# Reading a minibinder's interface with chorismate lyase

A glutamate on a helix of the target is the landmark of this site: in the starting model, it meets the binder through a hydrogen bond, a salt bridge and close packing. The target is chorismate lyase from Methanobrevibacter, possibly just one domain of it, and the binder is a helical miniprotein of 92 residues. All structures and binding changes here come from computation, and none has been observed in an experiment.

Target sequence: MDLKGKNINEPTYEMVKTLENEYGIKLSAIQKILLSLSGPMTTPLDALYGRLKLFVLQQQIEKADKRATKLLDINEGDEVLVREVIVHKNGRPLAYAFSYIPKDRCSDEILNYLFDEKITTGLILSEFNIETQRHIKKISIEKPSPILEELFNTSEDMITREFTMSQHGTIRLFTKELFPLSYFREM

Starting binder: SESIVEQQFRSMLRVVEKGFSPRTEKALEFMTEFLLENADTLGISDSTIDVLKEIKKILKAADEGEDLDDVFKSAKKIIKKQVKKLAEENNN

The predicted pose of the binder on its target:
Amino acid sequence: MDLKGKNINEPTYEMVKTLENEYGIKLSAIQKILLSLSGPMTTPLDALYGRLKLFVLQQQIEKADKRATKLLDINEGDEVLVREVIVHKNGRPLAYAFSYIPKDRCSDEILNYLFDEKITTGLILSEFNIETQRHIKKISIEKPSPILEELFNTSEDMITREFTMSQHGTIRLFTKELFPLSYFREM
Amino acid sequence: SESIVEQQFRSMLRVVEKGFSPRTEKALEFMTEFLLENADTLGISDSTIDVLKEIKKILKAADEGEDLDDVFKSAKKIIKKQVKKLAEENNN
Repeated sequence: MDLKGKNINEPTYEMVKTLENEYGIKLSAIQKILLSLSGPMTTPLDALYGRLKLFVLQQQIEKADKRATKLLDINEGDEVLVREVIVHKNGRPLAYAFSYIPKDRCSDEILNYLFDEKITTGLILSEFNIETQRHIKKISIEKPSPILEELFNTSEDMITREFTMSQHGTIRLFTKELFPLSYFREM
Repeated sequence: SESIVEQQFRSMLRVVEKGFSPRTEKALEFMTEFLLENADTLGISDSTIDVLKEIKKILKAADEGEDLDDVFKSAKKIIKKQVKKLAEENNN
């Protein structure tokens, strides 16, 4: 935090620069755009690759652990929907997303659309006229989990972005997106 | 050199060998559907397509209340057999 005593989010440009310096890498133009998005990742990816599909790896209601309580500003034991999705073209994965969605901050209608499993969380919010602000919390490099290694058919490092989406100061969801470091470099 | 089909079956074998969970079952579904959707492009034989359809049927049994251990045991047996068959065909 550059301003002592103030809660100011670090600009995305600085997060990317810090990442590049720390790992001695240079991100591509497409990668930087994807990390900086205010909207759904699928919108520009659809434009680049044609209409993409979602595959839901996990969607279930769980009780919030300590991590979820901090990320969502909720209480331990509150219910959250855990959602993991693969964004893909014809079974070839392009990106992965993990989300926490506080159940008490979802209407039954929104929950029903999420369980339909064919629509992104961002599109559902738009369908219900829920305007949100996206707050990027972290950009990092990490190793894929064993299951992601197999799904992406690679052990290479993943670029990750963590963000919340809020409406009138209320956090509606937390999301962590990732893709392999070698992806989206053709520019 | 290994084909994309053989590599995918080897990945599926590694997934099923790591354990039984609803998440692992969904991962196997995704990987199976990749091969079925791309069967023509990848030149997948009719016999391998039949194997993929059987795997898909076994995985669907988990949604119908079958014990995940039994589902994975069945899927593992078929996947392991197909890995050996594909390796022999590719001279690996």

The glutamate is target E150, met by S11, R14 and V15 on the binder's first helix. The binder's second helix crosses the target's strands, where binder F30 sits among target F55, I86, H88, G91 and P93, and continues to the loop holding target N90. Each round mutates the working design, the best binder so far, and is judged against it.

## Round 1: F34→Y/E37→K

Is binding to the target preserved in the F34→Y/E37→K variant? Yes, it is predicted to be essentially the same. Both positions lie on the second helix. Tyrosine rests against target G91 just as phenylalanine does, and its hydroxyl finds no partner. Binder E37 only grazes target N90 and G91, and lysine makes no lasting contact. The working design stays as it is.

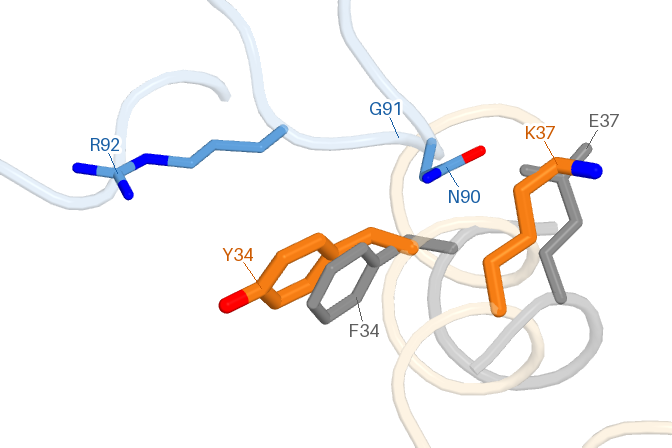
F34→Y/E37→K near target N90, G91 and R92, with old side chains in gray, new ones in orange and target residues in blue. In every panel, a dashed line is a polar contact in that particular model; the text counts only contacts that most of the models share.

## Round 2: F20→Q

Is F20→Q worth making? Not for binding, where no change is expected. Position 20 lies in the loop between the binder's first two helices, and neither the aromatic ring nor the polar amide holds on to the target. Binder F30 picks up a contact with target L151, without evident benefit. The mutation is not kept.

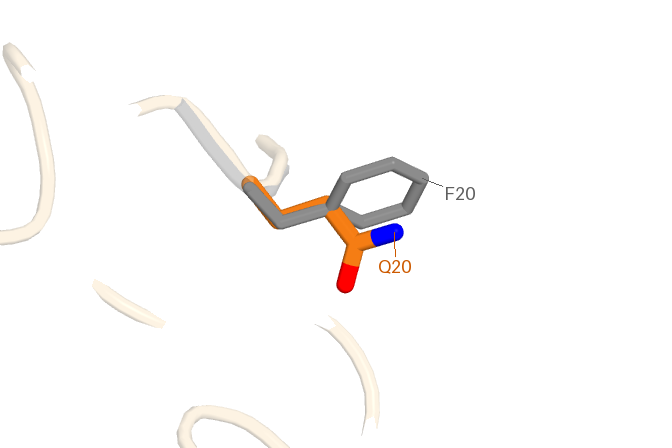
F20→Q, with no target residue close enough to draw.

## Round 3: R23→Y/F30→L

Does R23→Y/F30→L improve complementarity with the target? No, predicted binding is about unchanged. On the second helix, tyrosine trades arginine's salt bridge with target E84 for a hydrogen bond, keeps target I147 and adds target L57 and Q58. Leucine holds most of F30's neighbors, giving up target P93 and reaching L151. Either both swaps are tolerated or their effects cancel. Neither is carried forward.

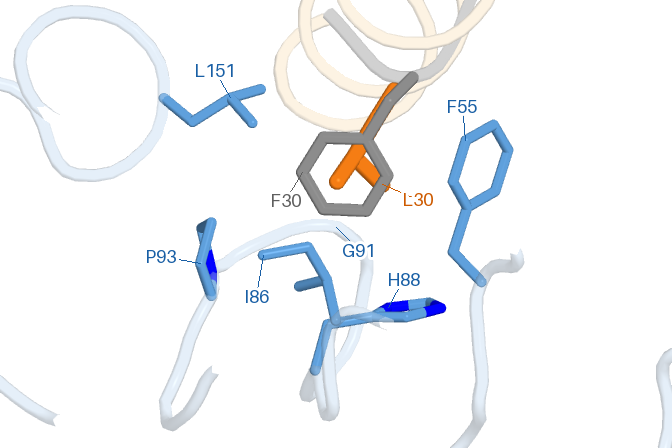
F30→L among target F55, I86, H88, G91, P93 and L151.

## Round 4: E37→L

Does the E37→L variant hold on to the target? Yes, and binding is predicted to improve. Where glutamate only brushes the target's loop, leucine settles against N90. A nonpolar side chain can cover this surface without the cost of stripping water from a charge, which may explain why neither glutamate nor the lysine of round 1 settles there. E37→L joins the working design.

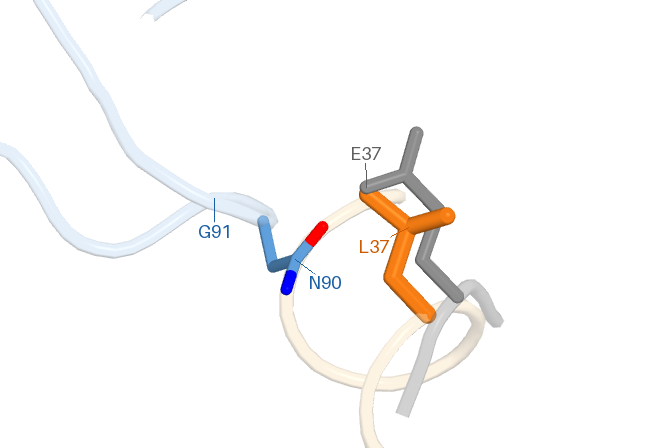
E37→L beside target N90 and G91.

## Round 5: S11→H

Would S11→H be a worthwhile change? Probably not, as binding is predicted to fall. Serine, on the first helix, both hydrogen-bonds to target E150 and nestles against it. Histidine keeps a hydrogen bond to E150 and adds one to target N153, but its packing shifts to N153. The small side chain's close fit with the glutamate seems to matter more than the added bond. S11 stays.

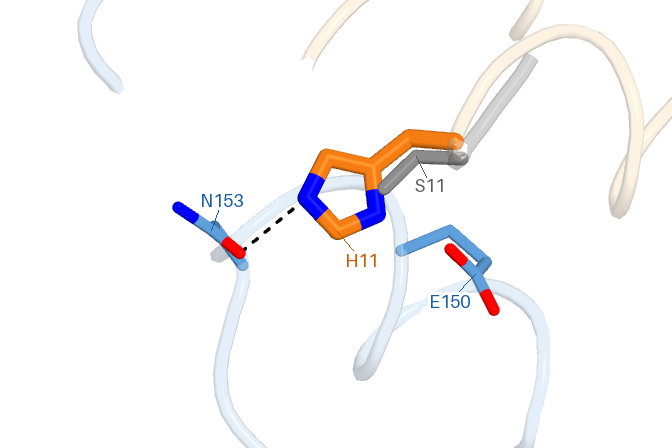
S11→H with target E150 and N153.

## Round 6: V15→P/E29→K

Does V15→P/E29→K make a better match to the target? No, predicted binding is far worse. In the working design, V15 touches target E150 and E29 lies against target F55. The variant cannot be placed reliably on the target, so there are no new contacts to read. Proline lacks the backbone NH that a helix needs, making it the likelier culprit, though the charge reversal is not tested separately. Both mutations are dropped.

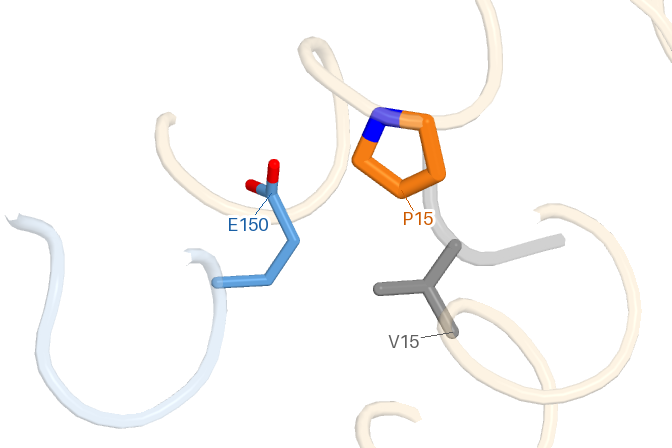
V15→P next to target E150.

## Round 7: M31→Q/T41→E

Is binding preserved with M31→Q/T41→E? It is predicted to be preserved and improved. Both positions are on the second helix. Glutamine keeps methionine's contact with target L151 but lets go of E150. Threonine has no steady partner, whereas the longer, negatively charged glutamate forms a salt bridge with target R92.

Elsewhere, binder Q8 gains a hydrogen bond to target N153, binder K18 reaches target I147, and binder A27 shifts from I147 to L151. The salt bridge is an appealing explanation, but the gain belongs to the pair. Both mutations join L37 in the working design.

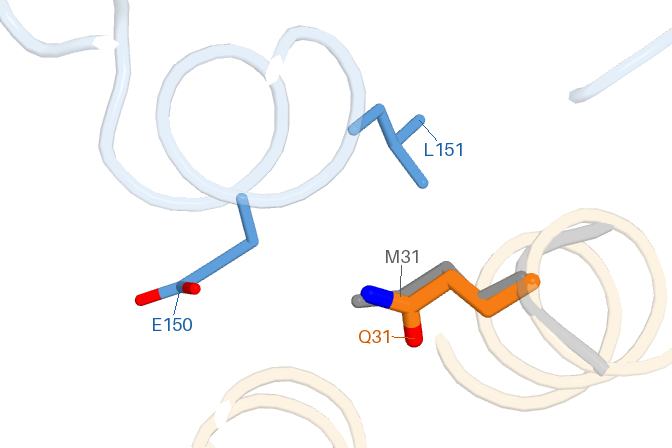
M31→Q beside target E150 and L151.

## Round 8: S21→T/K26→R

Is there anything to gain from S21→T/K26→R? Not in binding, which is expected to stay level. Loop position 21 is off the interface with either residue. On the second helix, arginine keeps lysine's contacts with target F55 and L57, adding a hydrogen bond to the backbone of target V56 and a salt bridge with target E117. The pair is set aside.

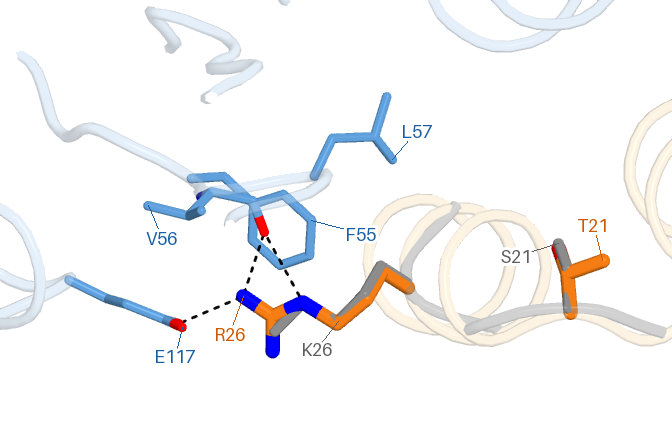
S21→T/K26→R, with target F55, V56, L57 and E117.

## Round 9: F30→W/E41→A

Does F30→W/E41→A improve the fit at the interface? No, the model predicts much weaker binding. Tryptophan retains phenylalanine's neighbors and also reaches target L151. Alanine cannot make the salt bridge to target R92, and binder F34 loses touch with that arginine too. The cause may be the loosened hold on R92, crowding by the larger ring, or both. The working design keeps F30 and E41.

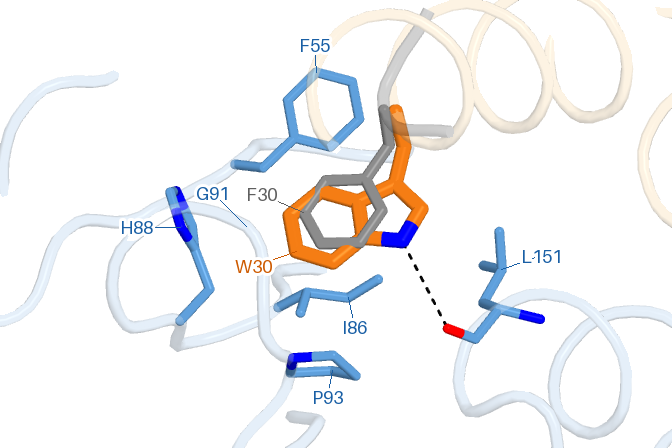
F30→W among target F55, I86, H88, G91, P93 and L151.

## Round 10: K26→R

Does binding survive K26→R on its own? Yes, it is predicted to be essentially preserved. Arginine again reaches the backbone of target V56 and the charge of target E117, while staying against F55 and L57. These added bonds bring no clear gain, perhaps because water serves the same polar groups about as well. Lysine remains.

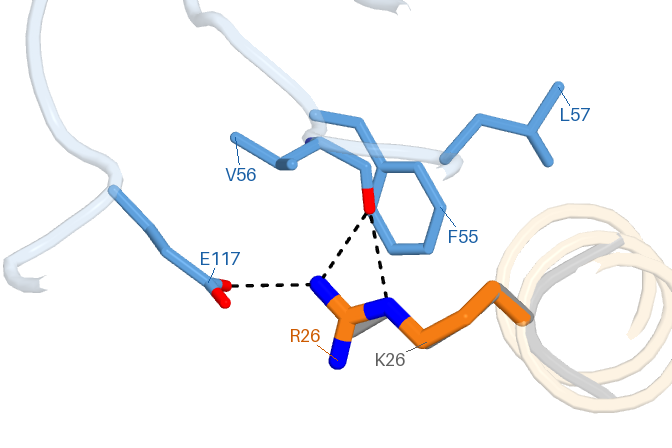
K26→R with target F55, V56, L57 and E117.

## Round 11: K57→R

Is K57→R worth a try in the binder? Not for binding, since no change is predicted. This position is on the binder's third helix, where neither lysine nor arginine engages the target. The swap conserves the positive charge and is not adopted.

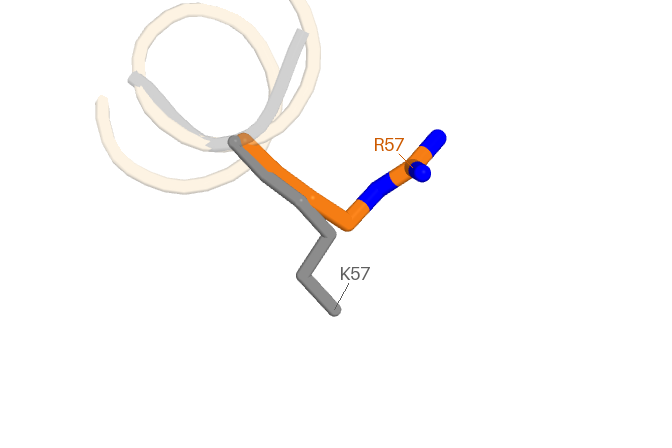
K57→R, with no target residue near enough to show.

## Round 12: E66→A

Does E66→A help the two surfaces complement each other? No, computed binding stays about the same. Binder E66 sits in a loop with no steady target contact, and alanine makes none either. Removing this charge appears to matter little, and the working design is unchanged.

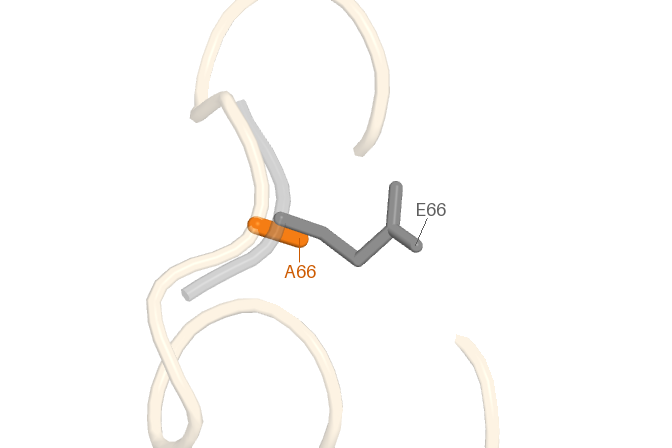
E66→A, with no target residue within drawing range.

## Round 13: K18→I/Q31→M

Is binding maintained in the K18→I/Q31→M variant? Yes, the prediction is much the same. On the first helix, isoleucine touches target P146 and I147 just as lysine does, suggesting that this contact relies on hydrocarbon more than charge. Restoring methionine at 31 recovers its contact with target E150, while binder Q8 loses its bond to target N153.

The tie hints that E41 matters more than Q31 in round 7, although the accompanying K18→I leaves that uncertain. Neither mutation is kept.

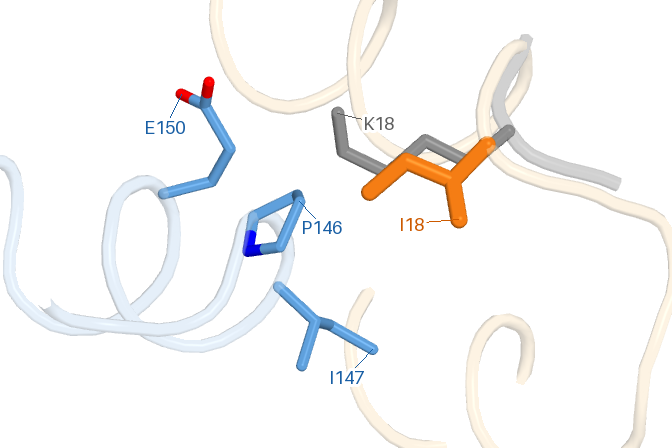
K18→I beside target P146, I147 and E150.

## Round 14: F30→Y

Is F30→Y worth adopting? Probably not, as a large loss of binding is predicted. The binder takes a different pose. The ring leaves target F55, I86, H88, G91 and P93 to lie against L57, I147 and L151, and tyrosine hydrogen-bonds to the backbone of L57. The original, largely nonpolar pocket plausibly has no room or partner for a hydroxyl. F30 stays.

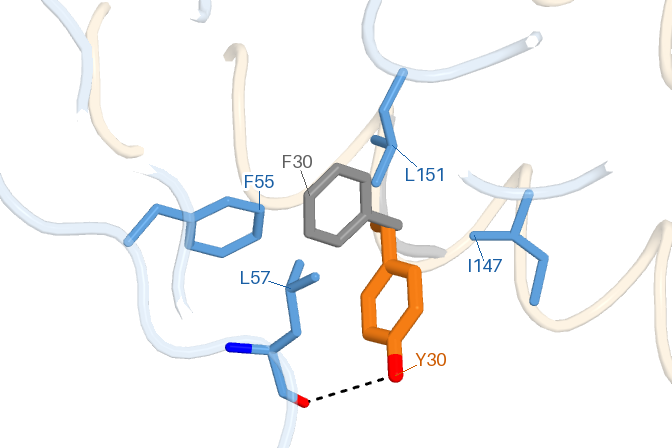
F30→Y with target F55, L57, I147 and L151, the old binder laid onto the new pose.

## Round 15: V15→L/N38→Q

Does V15→L/N38→Q improve complementarity? No, binding is predicted to worsen. Leucine keeps valine's contact with target E150 and extends to I147, which binder K18 no longer touches. On the second helix, glutamine preserves asparagine's hydrogen bond to the backbone of target N90. Each side chain grows by a carbon and may fit less comfortably, but the contacts do not settle which is responsible. Both are discarded.

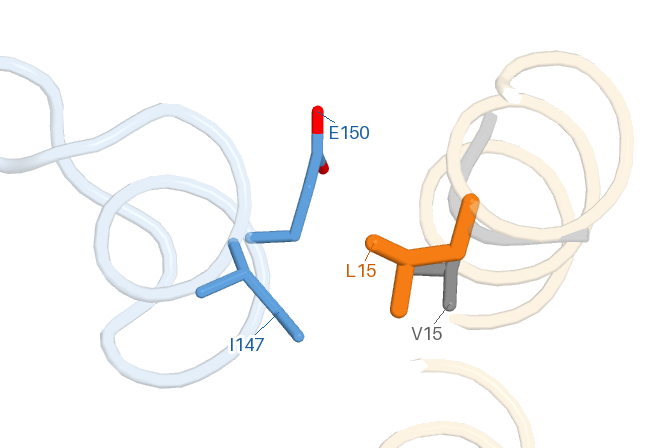
V15→L near target I147 and E150.

## What this target wants from a binder

The best design is the one from round 7, carrying M31→Q/E37→L/T41→E. It is predicted to bind far better than the starting binder, and its modelled interface is a confident one.

Final binder: SESIVEQQFRSMLRVVEKGFSPRTEKALEFQTEFLLLNADELGISDSTIDVLKEIKKILKAADEGEDLDDVFKSAKKIIKKQVKKLAEENNN

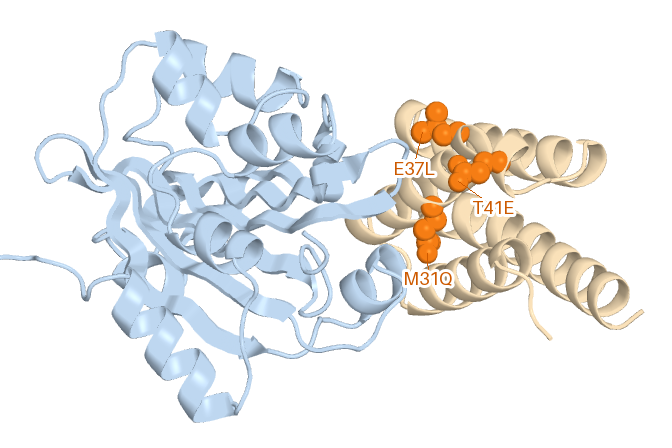
The final complex, with the target in pale blue, the binder in pale orange and side chains that differ from the start as orange spheres.

On the binder's first helix, the predictions favor a close fit around target E150: a small hydrogen-bonding serine at 11 and a compact valine at 15, alongside the R14 salt bridge, which is never varied. Position 18 appears to need a hydrocarbon surface against target P146 and I147.

On the second helix, they favor a nonpolar side chain of moderate size at 30, in the pocket by target F55 and I86. Phenylalanine suits it, and leucine is tolerated when paired with R23→Y. Farther along, they favor leucine at 37 against target N90, the only gain traced to a single mutation, and probably an acid at 41 facing target R92. Binder N38 holds the backbone of N90, while positions 23, 26, 31 and 34 seem to allow some choice.

The predictions argue against tyrosine at 30 and histidine at 11 and, less certainly because they come in pairs, against proline at 15, tryptophan at 30 with alanine at 41, and longer side chains at 15 and 38 together. The mutations tried away from the interface leave predicted binding where it is, and even a new hydrogen bond or salt bridge at the interface does not guarantee a gain.